# Designing a minibinder against a mycobacterial SseB N-terminal domain

The target is an SseB protein N-terminal domain-containing protein from Mycobacteriaceae: MKLVDNTIVRAAVASFAAQPNQATALEVLRSCMFGDLLLDTTGSDAPTSTGFAPGARLQIGRGTGPDGKGALLAFTRNEEIARLHPPGTATMSLVNPATDVLELAKSQQDAWLYIDPAGPTCAVSAAEIDFALRNPNNEALKTATVDFNAGRIDRQAVLDLLRQDGPLLLGVDETSQPGKVGFRATGMPDGSPGLFAFTSAPEVVAHNVADAVMASTTEKVIEIARDQGYSGLVINPRGPYLAVTLAELNA

The starting design is a 66-residue minibinder: MVISLKRRIRGMLVTREEFEDEDGDRYIYITIDFDDEEIPPEKVSEILRIVLKEFFEEMKELEKEE

The site combines a strand edge with a neighbouring helix. The binder's third strand runs alongside target residues Arg57 to Arg62, pairing through backbone hydrogen bonds. The binder loop that follows meets the target loop from Thr50 to Ala56. The binder's helix then lies across target Phe52, Ile60 and Leu94 and reaches the target helix bearing Asp100, Leu104 and Ser107.

All structures and binding outcomes here are computed, with each verdict drawn from a predicted interface and none from measurement. Every variant is built on the current lead, initially the starting design, and compared with it. Edited positions always belong to the binder.

## Glu17 to Arg, Leu48 to Phe and Glu63 to Leu

Predicted affinity is lower, so the starting design remains the lead. Binder Glu17 has no consistent target contact and Glu63 only grazes target Gln109, whereas Leu48 rests against target Ile60 and Leu94. A rigid ring might crowd that hydrophobic patch, but the variant has no reliable modelled pose, and any of the edits could be responsible.

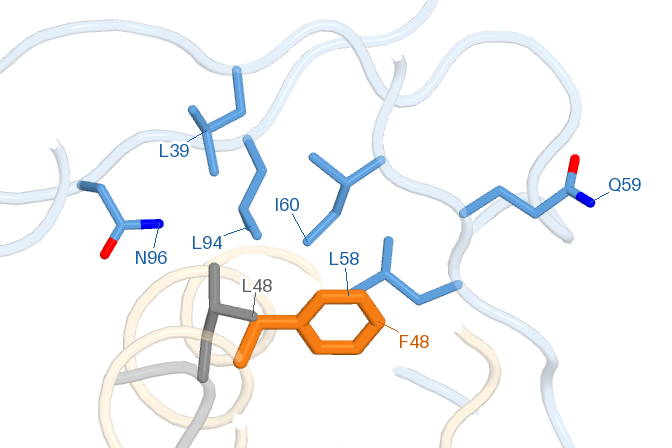
Leu48 to Phe is laid onto the earlier pose near target Leu58, Ile60 and Leu94, with the old side chain gray, the new one orange and target residues blue. These views use one predicted model apiece and draw its polar contacts as dashes; the text counts only contacts that most of the models share.

## Phe34 to Trp, Glu37 to Ala and Ile39 to Val

This variant is predicted to bind more weakly and is dropped. In the lead, binder Phe34 nestles among target Phe52, Ala56 and Leu58, Ile39 makes a backbone hydrogen bond with target Phe52, and Glu37 is peripheral. Tryptophan may be too large for the niche, though the variant's placement is too uncertain to tell.

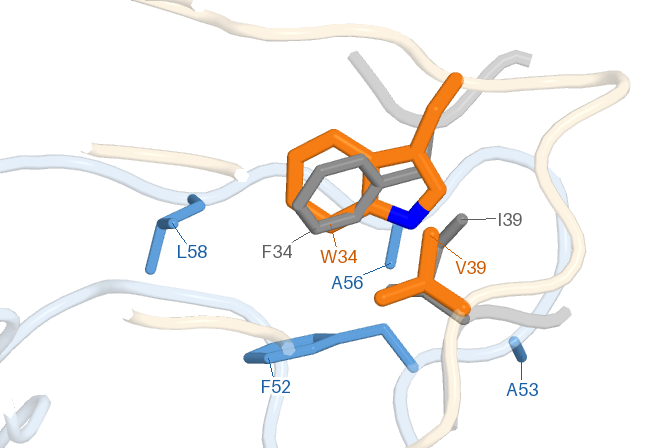
Phe34 to Trp and Ile39 to Val are overlaid on the earlier pose beside target Phe52, Ala56 and Leu58.

## Ile28 to Ser, Tyr29 to Phe and Ile39 to Met

Together these edits raise predicted affinity, and the variant becomes the current lead. Where Ile28 simply leans on target Arg62, serine hydrogen-bonds to it through both backbone and side chain. Binder Phe29 retains the contact with target Gln59 and adds Gly61, while Met39 keeps the backbone bond to target Phe52. Binder Glu38 and Pro41 lose packing against target Thr50. Extended strand pairing plausibly explains the gain, but no edit can be credited alone.

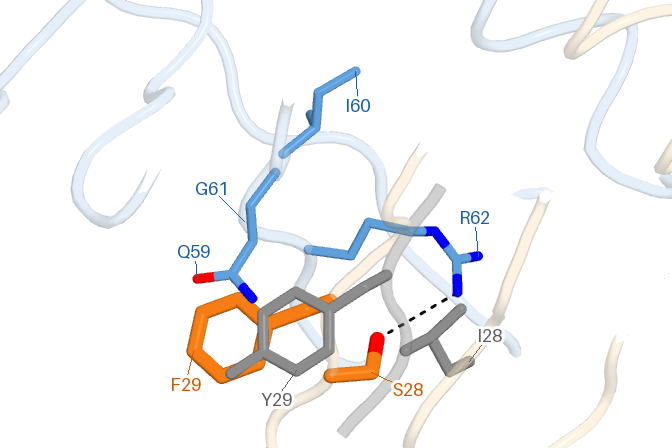
Ile28 to Ser and Tyr29 to Phe are shown along target Gln59 to Arg62.

## Leu52 to Phe

With this single edit, the binder is predicted to bind much more tightly, making it the new lead. Binder Leu52 reaches only target Leu104, but phenylalanine spans target Ile60, Leu104 and Gln108. The broad ring probably fills space between the target's strand and helix that leucine leaves open. Elsewhere, binder Arg26 gains a hydrogen bond involving the backbone at target Thr64, and Pro41 regains target Thr50, while Lys53 eases off target Ser107.

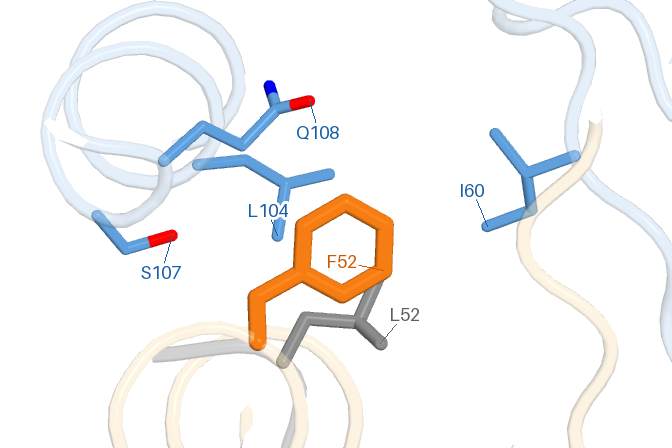
Leu52 to Phe is shown among target Ile60, Leu104, Ser107 and Gln108.

## Tyr27 to Leu, Ser28 to Met, Glu38 to Asp and Lys53 to Gly

Predicted affinity is far lower, and the lead is unchanged. Binder Tyr27 and Lys53 hardly meet the target, but Ser28 hydrogen-bonds to target Arg62 and Glu38 to target Thr50. Methionine lacks serine's hydroxyl, aspartate has a shorter reach than glutamate, and glycine tends to destabilize helices. With no dependable pose for the variant, these possibilities cannot be separated.

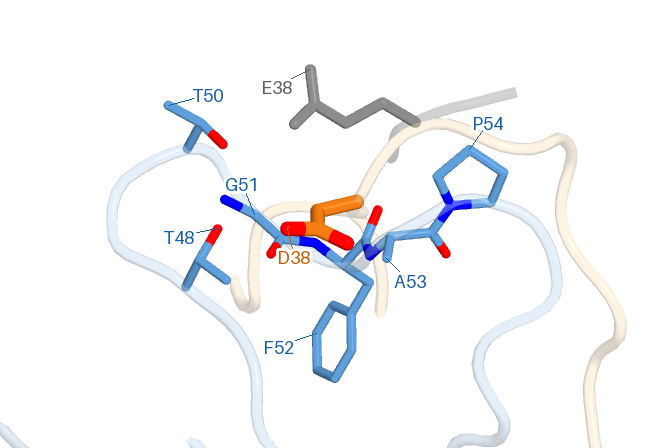
Glu38 to Asp is placed on the earlier pose next to target Thr48 and Thr50 to Pro54.

## Asp35 to Tyr

Tyrosine here is predicted to make binding much weaker, so aspartate stays. The backbone of binder Asp35 hydrogen-bonds with target Gly55, whereas tyrosine only brushes target Pro54 and Gly55. The bond between binder Arg26 and target Thr64 also disappears. A side-chain edit thus costs a backbone interaction, perhaps because the bulky ring shifts the loop.

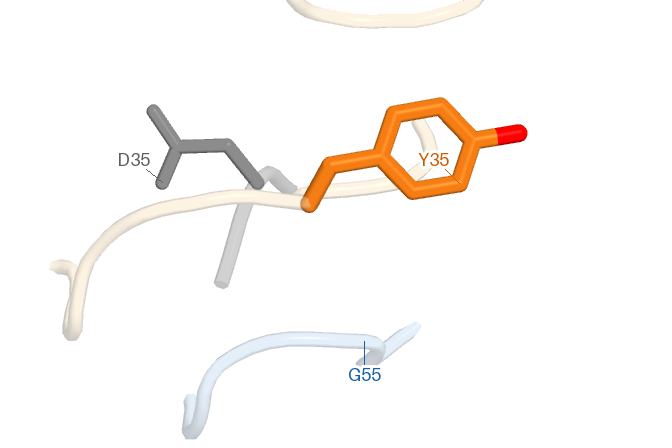
Asp35 to Tyr is shown beside target Gly55.

## Phe34 to Tyr, Glu38 to Gln and Leu48 to Tyr

The variant is predicted to bind far more weakly and is set aside. In the lead, binder Phe34 contacts target Phe52, Ala56 and Leu58, Leu48 contacts target Ile60 and Leu104, and Glu38 bonds to target Thr50. Both tyrosines would bring hydroxyls into largely nonpolar surroundings, which is costly without a hydrogen-bond partner. That explanation is tentative, since the variant's pose is unreliable.

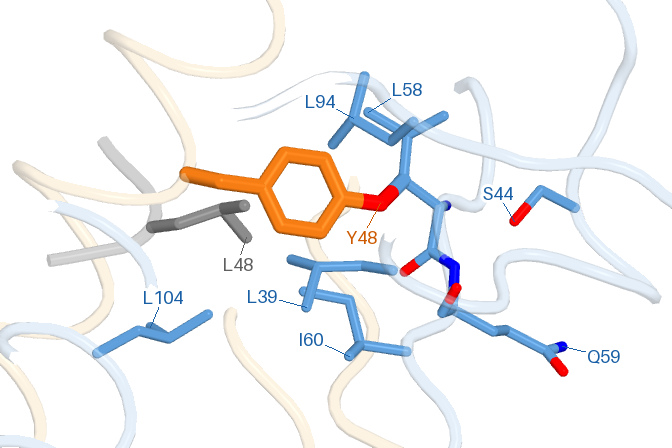
Leu48 to Tyr is shown near target Leu58, Ile60, Leu94 and Leu104.

## Ile32 to Leu

Predicted affinity falls sharply, and the lead keeps isoleucine. Either residue makes the backbone hydrogen bond with target Leu58. Binder Phe34 gains a backbone bond to target Gly55, but binder Leu48 loses target Leu104 and Lys60 loses target Gln109. The local contacts do not explain so large a drop. Isoleucine's β-branched shape, which suits strands, may help hold the binder's strand and helix in position.

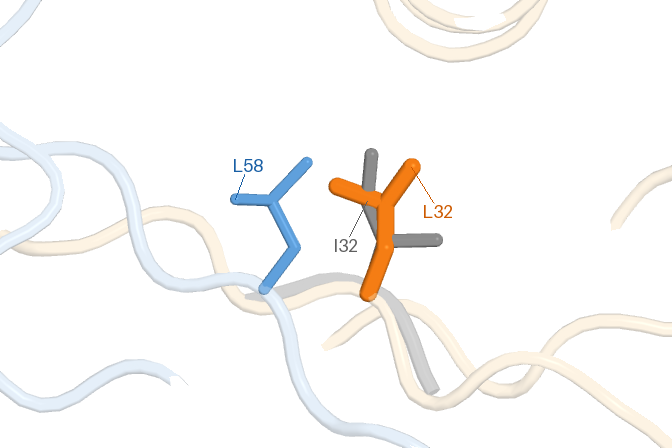
Ile32 to Leu is shown opposite target Leu58.

## Arg49 to Ile

The isoleucine variant is predicted to bind more tightly and takes over as lead. Binder Arg49 forms a salt bridge with target Asp100 and lies against Glu103. Isoleucine gives up the charge pair but packs against target Asp100, Glu103 and Leu104, while binder Ser45 picks up a hydrogen bond to Asp100. An exposed salt bridge competes with water, so compact packing may be worth more here, even beside acidic residues.

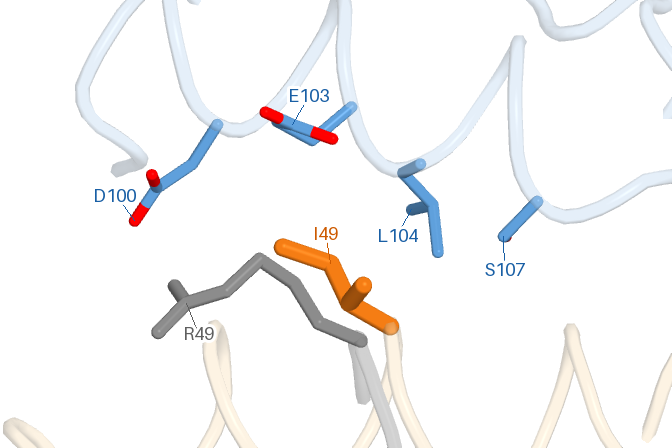
Arg49 to Ile is shown against target Asp100, Glu103, Leu104 and Ser107.

## Arg26 to Leu, Ile32 to Tyr and Phe34 to Asn

Much lower predicted affinity rules this combination out. Binder Leu26 lacks arginine's bond to target Thr64, and Tyr32 preserves the pairing with target Leu58. Asn34 hydrogen-bonds to the backbone of target Phe52, Ala53, Gly55 and Ala56, but abandons phenylalanine's hydrophobic packing. Contacts with target Gln59, Arg62 and Gln109 also go, although others form with target Phe52 and Gln108. The new polar bonds apparently cannot offset the combined losses.

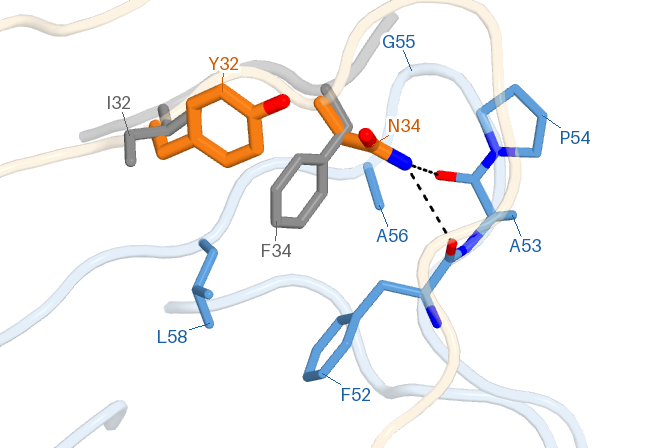
Phe34 to Asn and Ile32 to Tyr are shown with target Phe52 to Ala56 and Leu58.

## Val2 to Leu, Pro41 to Leu, Val44 to Leu and Ser45 to Met

Predicted affinity is higher, and all four edits enter the lead. Position 2 has no stable target contact before or after. Binder Leu41 keeps target Gly51 and trades Thr50 for Phe52, while Leu44 adds target Leu58 to valine's contacts with Phe52 and Leu94. Met45 replaces serine's hydrogen bonds to target Asn96 and Asp100 with packing against both and against Leu104.

Binder Lys53 also gains a backbone bond to target Ser107, although Leu48 loses target Ile60 and Ile49 loses target Asp100. Larger nonpolar side chains probably fill this end of the interface more fully, but their individual shares are unknown.

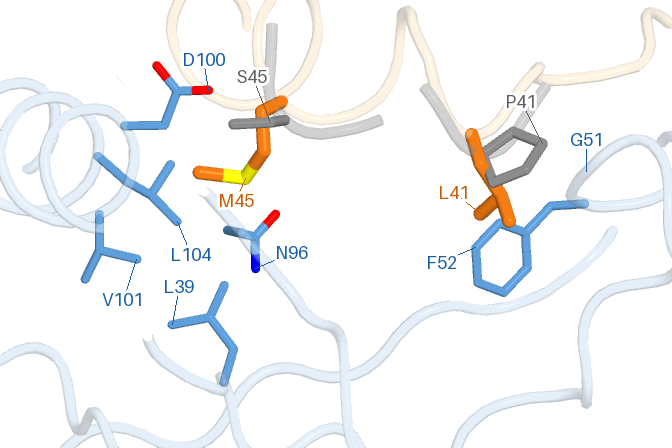
Ser45 to Met and Pro41 to Leu are shown near target Gly51, Phe52, Asn96, Asp100 and Leu104.

## Glu38 to Phe

Predicted affinity is about the same, so the lead stands. The ring exchanges glutamate's hydrogen bond to target Thr50 for packing across target Thr50, Gly51 and Phe52. Binder Leu41 gains target Thr50 while Leu44 loses target Phe52, suggesting that contact is mostly redistributed.

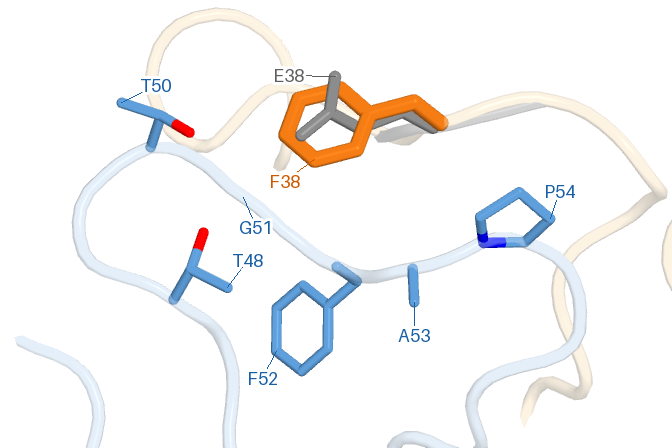
Glu38 to Phe is shown beside target Thr48 and Thr50 to Pro54.

## Ile30 to Val

Valine leaves predicted affinity essentially unchanged and is not adopted. Both residues pair with the backbone of target Ile60 and rest against target Arg62. Valine is also β-branched, and isoleucine's extra carbon seems to contribute little.

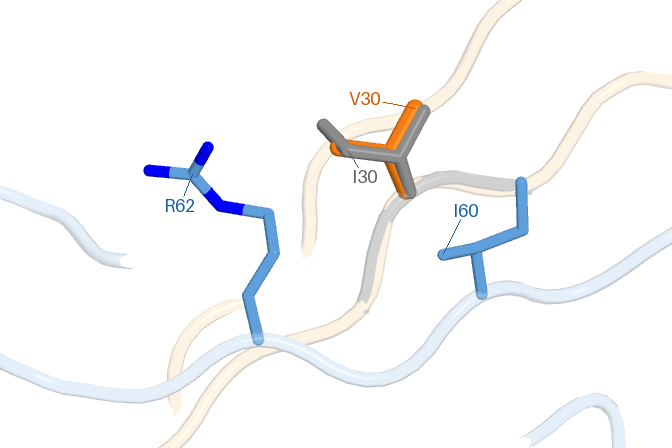
Ile30 to Val is shown with target Ile60 and Arg62.

## Ser28 to Ala

The variant is predicted to bind about as tightly as the lead, which keeps serine. Alanine preserves the backbone bond with target Arg62 and replaces the side-chain bond with packing. Binder Arg26 loses its bond to target Thr64, and Leu44 slips off target Phe52. The hydroxyl therefore looks dispensable, and small size may be what suits this position.

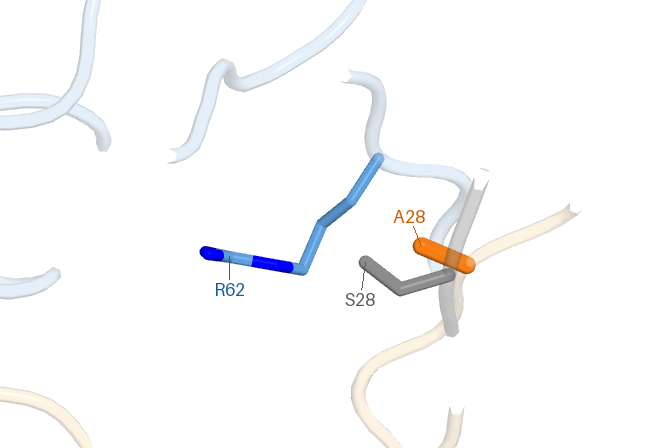
Ser28 to Ala is shown next to target Arg62.

## Arg26 to Gln, Asp33 to Ser and Glu37 to Tyr

These edits lower predicted affinity and are discarded. Binder Gln26 loses the hydrogen bond with target Thr64, and Ser33 cannot maintain aspartate's salt bridge with target Arg57. Tyr37, like glutamate, only skims the loop around target Pro54. Giving up polar contacts with nothing in return may explain the decline.

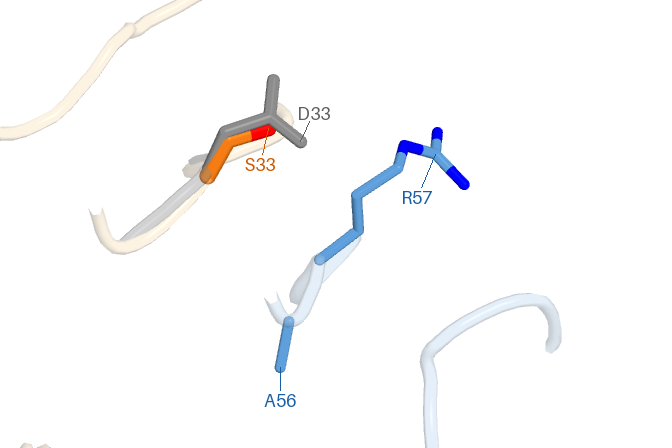
Asp33 to Ser is shown beside target Ala56 and Arg57.

## Glu37 to Asp, Glu38 to Tyr and Leu44 to Val

There is little change in predicted affinity, and the lead is retained. Binder Asp37 stays peripheral. Tyr38 extends beyond glutamate's contact with target Thr50, hydrogen-bonding also to target Thr48 and Gly51 and packing along the loop. Val44, however, keeps only target Phe52, losing Leu58 and Leu94. Gains at the loop may cancel losses under the helix.

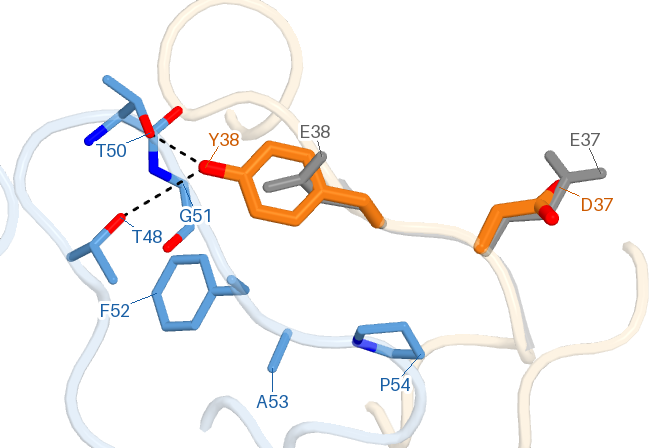
Glu38 to Tyr and Glu37 to Asp are shown with target Thr48 and Thr50 to Pro54.

## Glu37 to Leu

Predicted affinity holds steady, and the edit is not kept. Like glutamate, leucine makes only glancing contact around target Pro54, so it probably buries little surface. Neighbouring binder Glu38 exchanges its bond to target Thr50 for contact with Pro54.

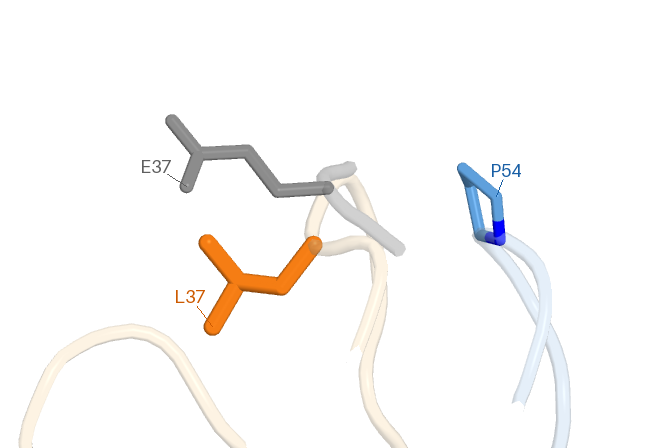
Glu37 to Leu is shown near target Pro54.

## Asp25 to Asn, Ile30 to Val and Asp35 to Gln

This variant's predicted affinity is similar to that of the lead, which stays. Position 25 remains without lasting target contact, and Val30 again mimics isoleucine. Unlike tyrosine, Gln35 preserves the backbone bond to target Gly55. Binder Asp33 trades its salt bridge with target Arg57 for packing, and hydrogen bonds to target Thr50 and Ser107 lapse, suggesting that none of these is essential.

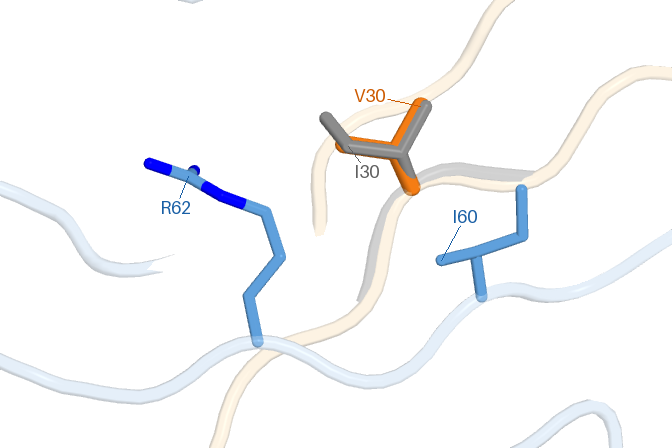
Ile30 to Val is shown alongside target Ile60 and Arg62.

## The resulting design

The best design overall is the lead formed by the edits at positions 2, 41, 44 and 45: MLISLKRRIRGMLVTREEFEDEDGDRYSFITIDFDDEEMPLEKLMEILIIVFKEFFEEMKELEKEE

It carries Val2 to Leu, Ile28 to Ser, Tyr29 to Phe, Ile39 to Met, Pro41 to Leu, Val44 to Leu, Ser45 to Met, Arg49 to Ile and Leu52 to Phe. Its interface is modelled with confidence, and it is predicted to bind far more tightly than the starting design.

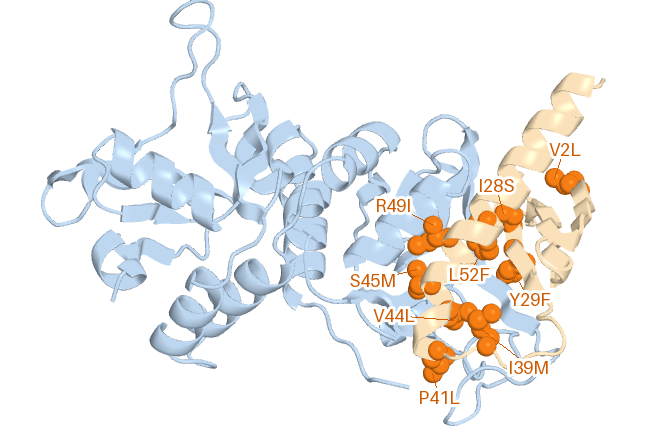
The whole final complex is shown with the target pale blue, the binder pale orange and side chains that differ from the start as orange spheres.

## What this target wants from a binder

The predictions favor backbone pairing from binder positions 28, 30 and 32 to target Arg62, Ile60 and Leu58, continued by loop bonds from positions 34, 35 and 39. Serine or alanine suits position 28, isoleucine or valine suits 30, and isoleucine is preferred at 32.

They also favor a nonpolar helix face. Phenylalanine at binder position 52, bridging the target's strand and helix, gives the largest predicted gain from a single edit, and isoleucine outperforms arginine at 49. Leucines at 41 and 44 with methionine at 45 are favored as a group. Binder Phe34 and Leu48 are worth keeping, since every variant replacing them has lower predicted affinity, though always alongside other edits.

The clearest edits to avoid are leucine at binder position 32 and tyrosine at 35, and losing Arg26 and Asp33 together also looks risky. Positions 37 and 38 tolerate varied side chains, but added bulk or hydrogen bonding there brings no clear predicted benefit.